Designing an antibody Fv against ZapA

The target is cell division protein ZapA from Oceanospirillaceae: MSQDARTVTVKLLDKEYTISCPDGAEAELLASADYLDAKMREIKTSGKIVGLERIAVMAALNMSHELIRSREQSRSSVEMQLRRLGHKIDQSLERMEQPDTPPENLS

The starting binder is an antibody Fv: VH: QVQLQQSGAELVRPGTSVKMSCKAAGYTFTDSDIGWIKQRPGHGLEWIGDINPADGITNYNEKFKVKATLTADTSSVTAYMQLSSLTSEDSAIYYCTRNFMEILLYWGQGTLVTVSA VL: DIVMTQSPSSLAMSVGQKVTLSCKSSQSLLDSDGSNLNLAWYQQKPGQSPKMLVYFTTKRYSGVPDRFIGSGSGTDFTLTISSVQAEDLADYFCQQTLSSPLTFGAGTKLELK

Predicted structure:
């Protein structure tokens, strides 16, 4: 067995995910997770959708619509970045381990 | 370790061209855009443009569209910027960057260009 | 083009003091869906290239000390250093990350008093 790949821990709506990370991709994955988390938090704050899975699906749909509109505006660099983000997230989620989640302080 | 290693300082004459390089290491070169930034004392930081190494597509700041030409060579894992028709206004430090969503995550060490008669 | 205005242009402080740097944009840096504020901060020490410090207004880059606190809303942004250390003496630049052309503030120079 080769040395384990590097991992990063990301947070999505305060739940942690430990994800395999190719060499040199840590900063991009952290920034990608922060981007997605912000989209998911905006959906959660609206109060219209409940549940992590539904919020994640809506965020994915919204990002897909943004990608389609960006493509129609002929912005290939932006489109490529969004595709790279989606691909890296899909790969990371397929390998996801479940880290310990500390108790949250509810108020 | 992500590294962007830029070519050495250039001392050039007005009216000529210069081509500088930015060699990437420690990540998949085609996964990120390479940006270019100009820094002159007293003029702050200016974005010149960026290039997607995967397909060679470029975006330029309109201010630099005639001045700068961006290219990338995936086989040598190197991005290039050529500045044409040099004047004293082109004397500056030029940085390459590894970009994510217009965020400049990593910066090369800079290439000093001095345009002198 | 989005104009970024930083103030002050320079600031002299003693080690241990709290420092607040200001950055203002000529238009909102909020994503159209209201989710992200597209503002980054960079630190440049003398003789060095800039380094990523904060992105998306509040997110510290890996390895950046907790004393660096980014905040803001709409068009008004701050970088706060809660207790300045000698190694924090540098130039600080803000950058809008919303749209092309990418634009930067003129910088704030933090000096030892």
């Amino acid at each position: 067995m080769s040395q384990d790949a590097r991992t990063v821990t990301v947070k999505l709506l305060d739940k942690e995910y430990t994800i395999s990370c190719p060499d040199g991709a840590e900063a991009e994955l952290l920034a990608s997770a922060d981007y997605l988390d912000a989209k998911m938090r905006e959906i959660k704050t609206s109060g219209k959708i409940v549940g992590l899975e539904r919020i994640a699906v809506m965020a994915a749909l919204n990002m897909s619509h943004e990608l389609i509109r960006s493509r129609e505006q002929s912005r290939s660099s932006v489109e490529m970045q969004l595709r790279r983000l989606g691909h890296k997230i899909d790969q990371s989620l397929e390998r996801m381990e479940q880290p310990d989640t500390p108790p949250e302080n509810l108020s | 370790q992500v590294q962007l290693q830029q070519s050495g300082a250039e001392l050039v004459r007005p009216g000529t061209s210069v081509k500088m390089s930015c060699k990437a290491a420690g990540y998949t070169f085609t996964d990120s855009d390479i940006g270019w930034i100009k820094q002159r004392p007293g003029h702050g930081l200016e974005w010149i443009g960026d290039i997607n190494p995967a397909d060679g597509i470029t975006n330029y700041n309109e201010k630099f569209k005639v001045k700068a030409t961006l290219t990338a060579d995936t086989s040598s894992v190197t991005a290039y910027m050529q500045l044409s028709s040099l004047t004293s206004e082109d004397s500056a430090i030029y940085y390459c960057t590894r970009n994510f969503m217009e965020i400049l995550l990593y910066w090369g060490q800079g290439t000093l260009v001095t345009v002198s008669a | 083009d989005i104009v970024m205005t930083q103030s002050p242009s320079s600031l002299a402080m003693s080690v241990g003091q709290k420092v607040t740097l200001s950055c203002k944009s000529s238009q909102s840096l909020l994503d159209s869906d209201g989710s992200n504020l597209n503002l980054a901060w960079y630190q440049q020490k003398p003789g060095q290239s800039p380094k990523m410090l904060v992105y998306f207004t509040t997110k510290r880059y890996s390895g950046v000390p907790d004393r660096f606190i980014g905040s803001g809303s709409g068009t008004d942004f701050t970088l706060t250093i809660s207790s300045v250390q000698a190694e924090d003496l540098a130039d600080y630049f803000c950058q809008q990350t919303l749209s092309s052309p990418l634009t930067f503030g003129a910088g704030t120079k933090l000096e030892l008093k």

The site on ZapA runs from a loop, Asp23 to Ala25, along a helical face from Ala27 to Glu42, with Glu66 nearby. Binder residues are marked VH or VL and numbered sequentially along each chain; all other residues are ZapA's. Every structure here, and every gain, loss or tie, is a computed estimate and not a measurement. Each mutant is built on and compared with the working design, the best one so far.

Problem. Consider threonine in place of VH Asp33 together with valine in place of VL Phe56. Does the pair raise, lower or preserve predicted binding?

Solution. It lowers it sharply, and the mutant cannot be placed on ZapA with confidence. VH Asp33 has no stable contact, whereas VL Phe56, in CDR-L2, lies against ZapA's Asp34 and Tyr35. Valine probably cannot cover the same surface as the ring, though either substitution could be responsible. Neither is kept.

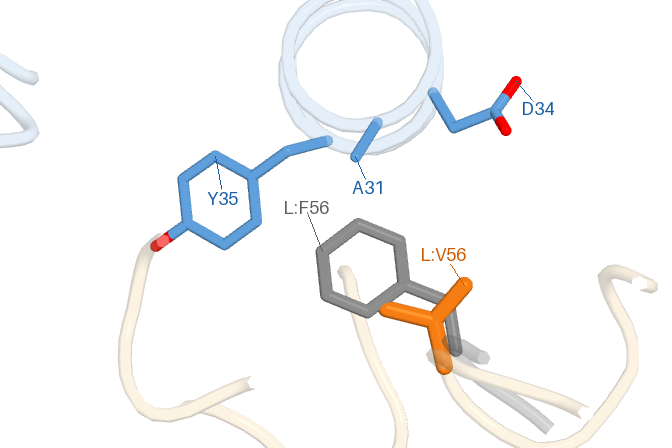
Valine in place of VL Phe56 near ZapA's Ala31, Asp34 and Tyr35, with the old side chain gray, the new one orange and target residues blue. Throughout, dashed lines are the polar contacts of just the one model drawn; some don't hold up in repeat predictions, and the text doesn't count them.

Problem. Assess whether lysine in place of VH Glu102, in CDR-H3, damages predicted binding.

Solution. It doesn't; predicted binding improves, and this mutant becomes the working design. Neither side chain holds a lasting contact with ZapA, so contacts do not explain the gain. The site is rich in acidic residues, and exchanging a negative charge for a positive one may help at a distance.

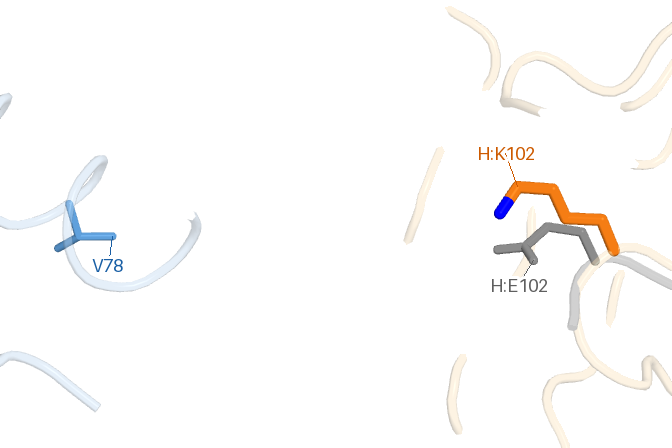
Lysine in place of VH Glu102, shown with ZapA's Val78.

Problem. Does methionine in place of VL Tyr55 give better predicted affinity than the working design has?

Solution. No, poorer predicted affinity. This framework tyrosine rests on ZapA's Ala31 and Asp34 and hydrogen-bonds to the aspartate. Methionine touches both but loses the bond, a likely cause of the decline. The binder also moves: VL Asn36 and Leu37 find new contacts, while the salt bridge from VL Asp31 to ZapA's Lys39 is among those lost. Tyrosine stays.

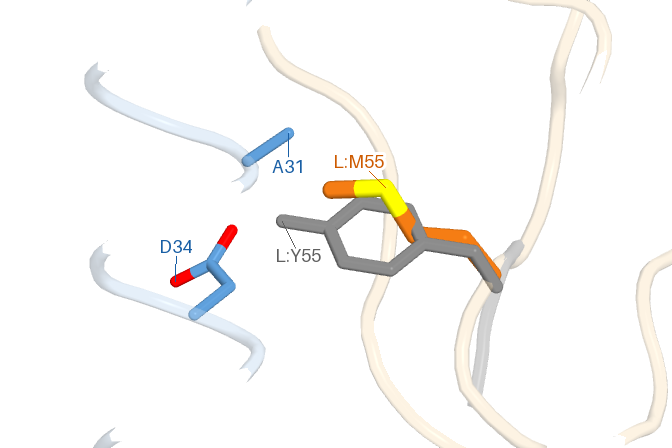
Methionine in place of VL Tyr55 near ZapA's Ala31 and Asp34, with the old binder laid onto the new pose.

Problem. Is alanine in place of VH Ser32, in CDR-H1, likely to make the binder stickier toward ZapA?

Solution. No, predicted binding is about unchanged, so serine remains. Its hydroxyl hydrogen-bonds to ZapA's Glu28, and alanine has no lasting contact. The bond seems dispensable, perhaps because VH Arg98 also engages that glutamate.

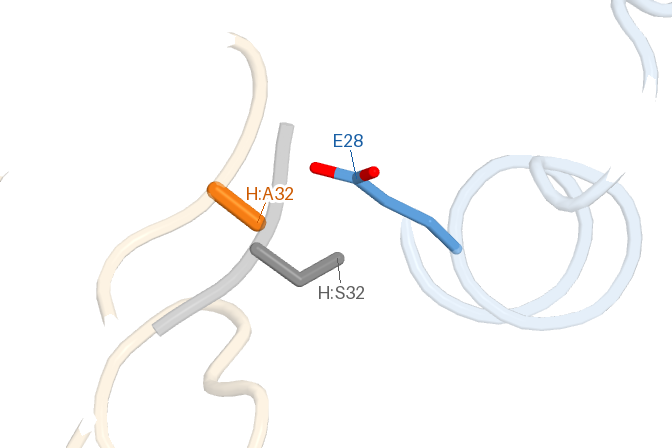
Alanine in place of VH Ser32, shown with ZapA's Glu28.

Problem. Can the mutant with lysine in place of VL Ser35, in CDR-L1, be expected to out-bind the working design?

Solution. No, it is predicted to fall short and is set aside. Serine sits against ZapA's Ala38 and Lys39, hydrogen-bonding to the latter. The new lysine makes a salt bridge to Glu42 but brings its positive charge close to Lys39. The pose changes, and both VL Asp31 and VL Asp33 lose their salt bridges to Lys39. The repulsion and disruption apparently outweigh the new bridge and some added packing by VL Leu37 and Phe56.

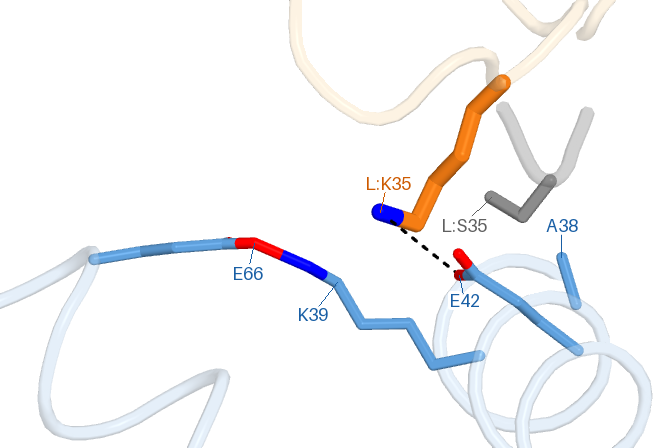
Lysine in place of VL Ser35, shown with ZapA's Ala38, Lys39, Glu42 and Glu66.

Problem. Consider leucine in place of VH Arg98, at the base of CDR-H3. Does it raise, lower or preserve predicted binding?

Solution. It lowers it, and arginine stays. Arginine forms a salt bridge with ZapA's Glu28 and a hydrogen bond to the backbone of Gly24, linking the binder to both helix and loop. Nonpolar leucine can form neither and has no stable contact, which plausibly explains the loss.

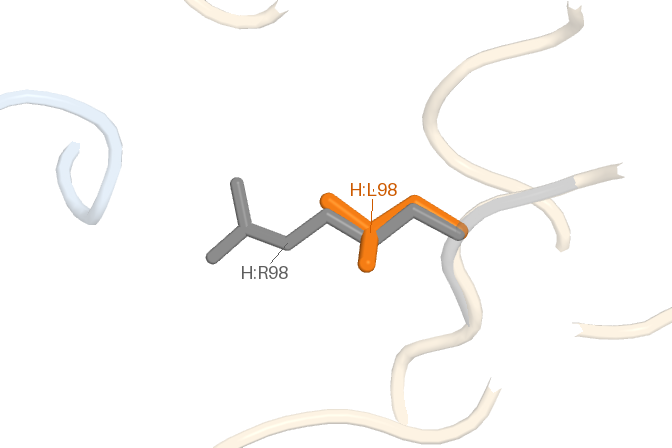
Leucine in place of VH Arg98, with the old binder laid onto the new pose and no target residue near enough to be drawn.

Problem. Assess whether asparagine in place of VL Gly34, together with aspartate in place of VL Tyr55, damages predicted binding.

Solution. It does; predicted binding suffers badly, and no reliable pose emerges. VL Gly34 only grazes ZapA's Glu42. Aspartate at VL 55 removes the ring that covers Ala31 and would put a negative charge near ZapA's Asp34. That makes it the likelier culprit, but the loss of a flexible glycine may also count. Both substitutions are dropped.

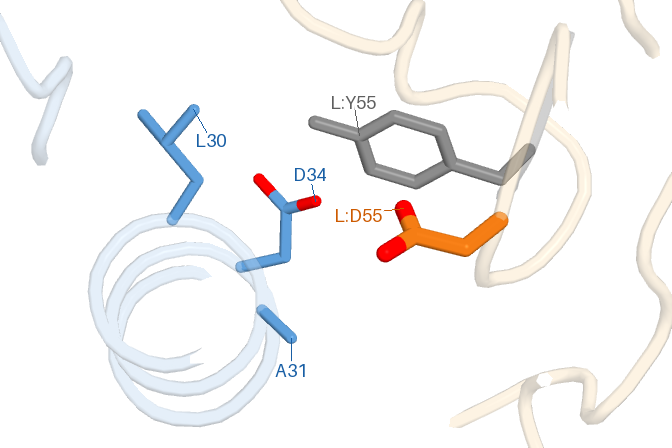
Aspartate in place of VL Tyr55, shown with ZapA's Leu30, Ala31 and Asp34.

Problem. Does tyrosine in place of VH Leu105, in CDR-H3, give better predicted affinity than the working design has?

Solution. No, poorer predicted affinity, so leucine is retained. Leucine fits against ZapA's Ala27 and Glu28, while tyrosine touches only Ala27. The binder shifts, and neighbouring VH Tyr106 loses its own contact with Ala27. The ring may be too bulky for this spot.

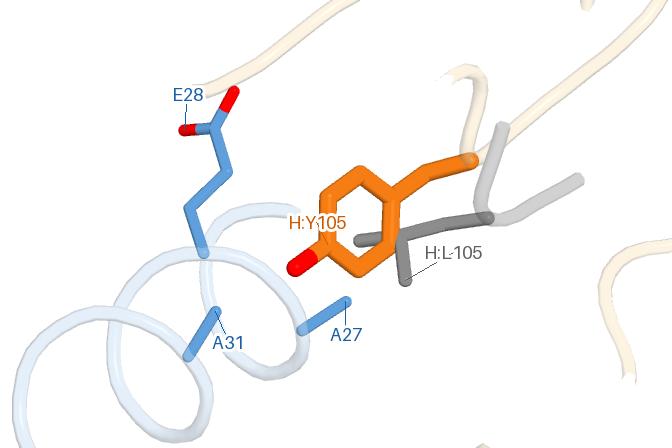
Tyrosine in place of VH Leu105, shown with ZapA's Ala27, Glu28 and Ala31.

Problem. Is threonine in place of VH Ser32 likely to make the binder stickier?

Solution. No, predicted binding is much the same, and serine stays. Threonine has a hydroxyl too, yet it merely brushes ZapA's Glu28 where serine makes a hydrogen bond. As with alanine, giving up that bond seems to cost little.

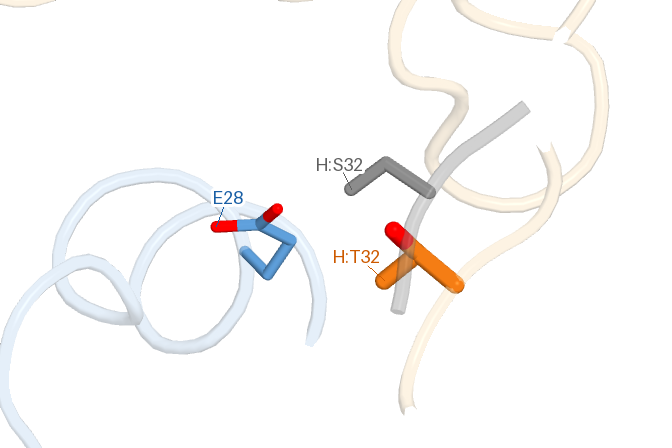
Threonine in place of VH Ser32, shown with ZapA's Glu28.

Problem. Can the mutant with serine in place of VH Arg98 be expected to out-bind the working design?

Solution. No, it falls short in the prediction and is discarded. Serine hardly reaches ZapA's Glu28, the salt bridge and the bond to Gly24 disappear, and VH Tyr106 comes off Ala27. Since both leucine and serine lose ground, the position probably needs charge or length, and polarity alone is not enough.

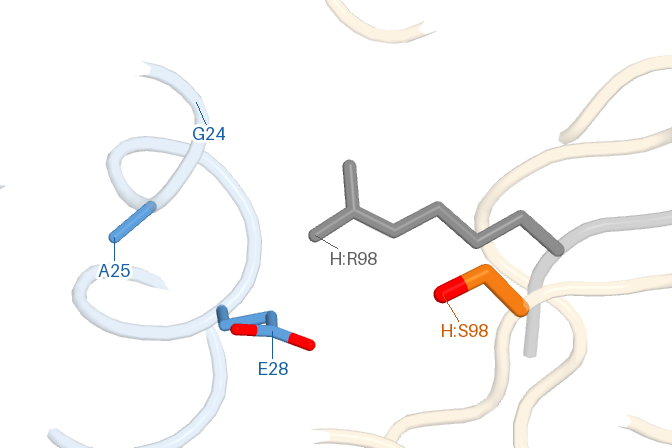
Serine in place of VH Arg98, shown with ZapA's Gly24, Ala25 and Glu28.

Problem. Consider phenylalanine in place of VH Gly26 together with lysine in place of VH Arg98. Does the pair raise, lower or preserve predicted binding?

Solution. It roughly preserves it, and the working design stands. The pose shifts, and VH Phe26, in CDR-H1, lacks even the glycine's faint contact with ZapA's Asp23 and Gly24. VH Lys98 only skims Glu28, making neither of arginine's bonds. A positive charge nearby may be enough, although the phenylalanine could be masking a loss.

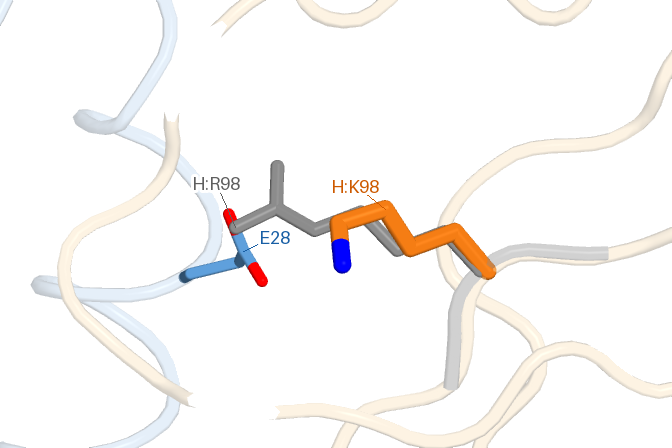
Lysine in place of VH Arg98 near ZapA's Glu28, with the old binder laid onto the new pose.

Problem. Assess whether histidine in place of VH Phe100, in CDR-H3, damages predicted binding.

Solution. It doesn't; predicted binding improves, and histidine joins the working design. Phenylalanine lies against ZapA's Glu28, Ala31 and Ser32. Histidine still leans on Glu28 and adds hydrogen bonds to that residue's backbone and to ZapA's Ser32, while VH Met101 gains contact with Ala31. A ring with polar nitrogens appears to suit this partly polar patch better than a purely hydrophobic one.

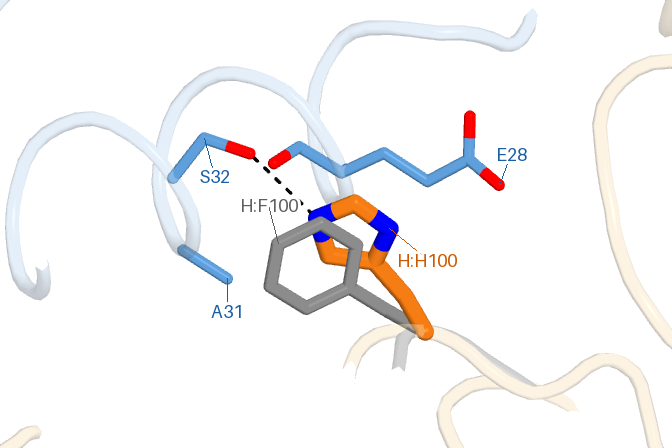
Histidine in place of VH Phe100, shown with ZapA's Glu28, Ala31 and Ser32.

Problem. Does phenylalanine in place of VH Tyr106, together with serine in place of VL Asp33, give better predicted affinity than the working design has?

Solution. Yes, better predicted affinity, and both are carried forward. VH Phe106 rests on ZapA's Ala27 as the tyrosine does. VL Ser33 trades a salt bridge to Lys39 for a hydrogen bond, and removes a negative charge that lies near ZapA's Glu66 in the starting design. As the binder resettles, VL Ser35 hydrogen-bonds to Glu42 and VL Leu37 meets Tyr35 and Ala38. In exchange, VL Ser35 stops packing against Ala38 and Lys39, and VH Met101 leaves Ala31. Reduced repulsion may contribute, but the credit cannot be assigned to either substitution alone.

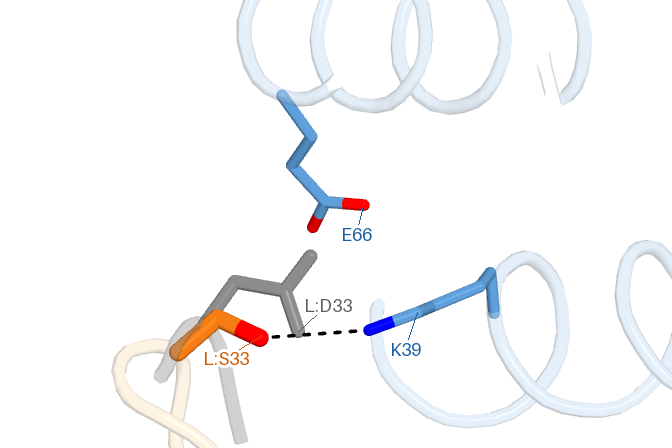
Serine in place of VL Asp33 near ZapA's Lys39 and Glu66, with the old binder laid onto the new pose.

Problem. Is arginine in place of VH Lys102 likely to make the binder stickier?

Solution. No, predicted binding is essentially unchanged, so lysine stays. Neither residue has a settled contact with ZapA. The tie fits the idea that charge matters more than shape here.

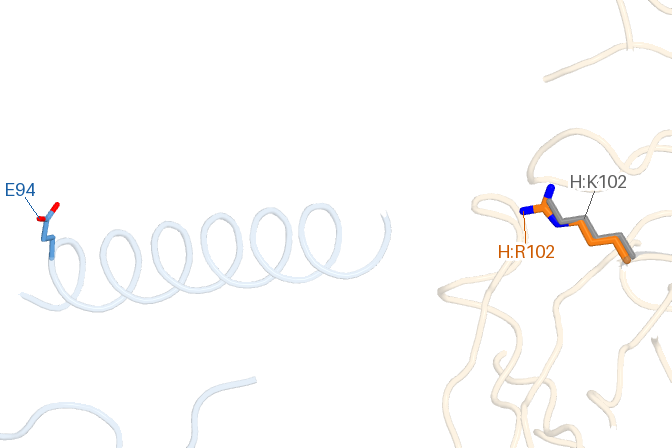
Arginine in place of VH Lys102, shown with ZapA's Glu94.

Problem. Can the mutant with aspartate in place of VH Thr30 and glutamate in place of VH Leu105 be expected to out-bind the working design?

Solution. No, it is predicted to fall far short, and neither substitution is kept. VH position 30, in CDR-H1, has no stable contact before or after. VH Glu105 loses leucine's contact with Ala27 and presses a negative charge against ZapA's Glu28. The binder moves, and VL Tyr55 no longer packs against ZapA's Asp34. Repulsion at Glu28 is the likeliest cause, though the added aspartate may share the blame.

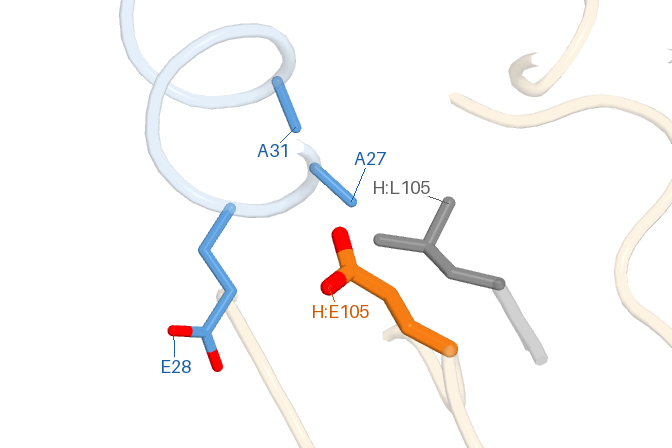
Glutamate in place of VH Leu105, shown with ZapA's Ala27, Glu28 and Ala31.

Problem. Consider phenylalanine in place of VH His100, restoring the original residue. Does it raise, lower or preserve predicted binding?

Solution. It lowers it, and histidine remains. The pose shifts and phenylalanine again covers ZapA's Glu28, Ala31 and Ser32, but both hydrogen bonds are gone. Histidine is thus favored in this newer background too, which supports a role for those bonds.

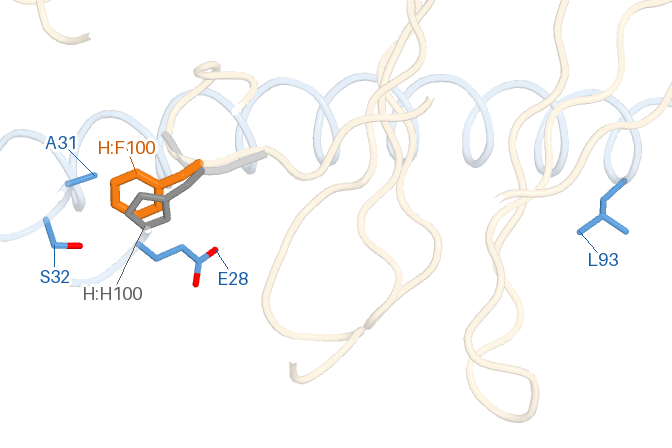
Phenylalanine in place of VH His100, shown with ZapA's Glu28, Ala31, Ser32 and Leu93.

Problem. Assess whether serine in place of VL Asp31, in CDR-L1, damages predicted binding.

Solution. It doesn't; predicted binding is stable, and with no clear gain the aspartate stays. The binder shifts, and the salt bridge to ZapA's Lys39 is lost with no lasting contact from serine to replace it. That bridge seems to add little, perhaps because water competes for such surface charges.

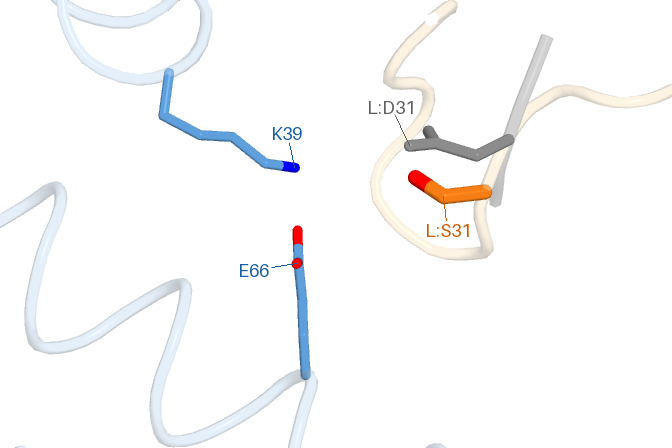
Serine in place of VL Asp31, shown with ZapA's Lys39 and Glu66.

The best design overall carries VH His100, VH Lys102, VH Phe106 and VL Ser33. It is predicted to bind far better than the starting Fv, with an interface modelled at moderate confidence.

Its sequence is: VH: QVQLQQSGAELVRPGTSVKMSCKAAGYTFTDSDIGWIKQRPGHGLEWIGDINPADGITNYNEKFKVKATLTADTSSVTAYMQLSSLTSEDSAIYYCTRNHMKILLFWGQGTLVTVSA VL: DIVMTQSPSSLAMSVGQKVTLSCKSSQSLLDSSGSNLNLAWYQQKPGQSPKMLVYFTTKRYSGVPDRFIGSGSGTDFTLTISSVQAEDLADYFCQQTLSSPLTFGAGTKLELK

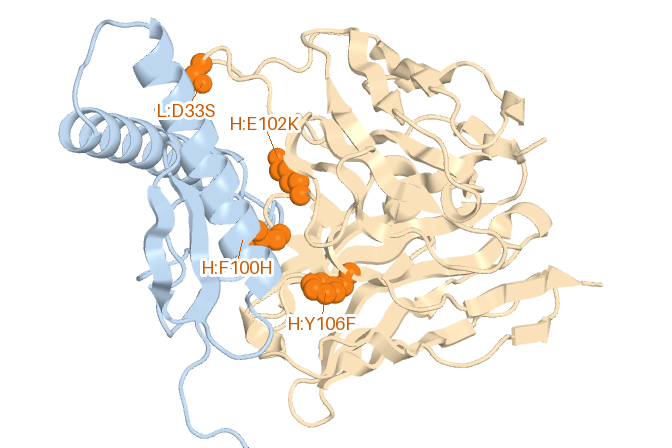
The whole final complex, with ZapA pale blue, the binder pale orange and the side chains that differ from the start as orange spheres.

Around ZapA's Glu28, the predictions favor a long, positive side chain at VH 98, a hydrogen-bonding histidine at VH 100, and leucine at VH 105 against Ala27. They also prefer lysine or arginine to glutamate at VH 102, despite its lack of direct contact. Along ZapA's Ala31, Asp34 and Tyr35, they favor tyrosine at VL 55 and, less certainly, phenylalanine at VL 56. Near Lys39 and Glu42, small polar serines at VL 33 and 35 fit well, though the former is tested only alongside VH Phe106. The hydrogen bond from VH Ser32 and the salt bridge from VL Asp31 each look optional.

The predictions disfavor an uncharged residue at VH 98, a bulky ring at VH 105 and a lysine beside ZapA's Lys39. On the evidence of double mutants, they also weigh against acidic side chains facing ZapA's Glu28 or Asp34.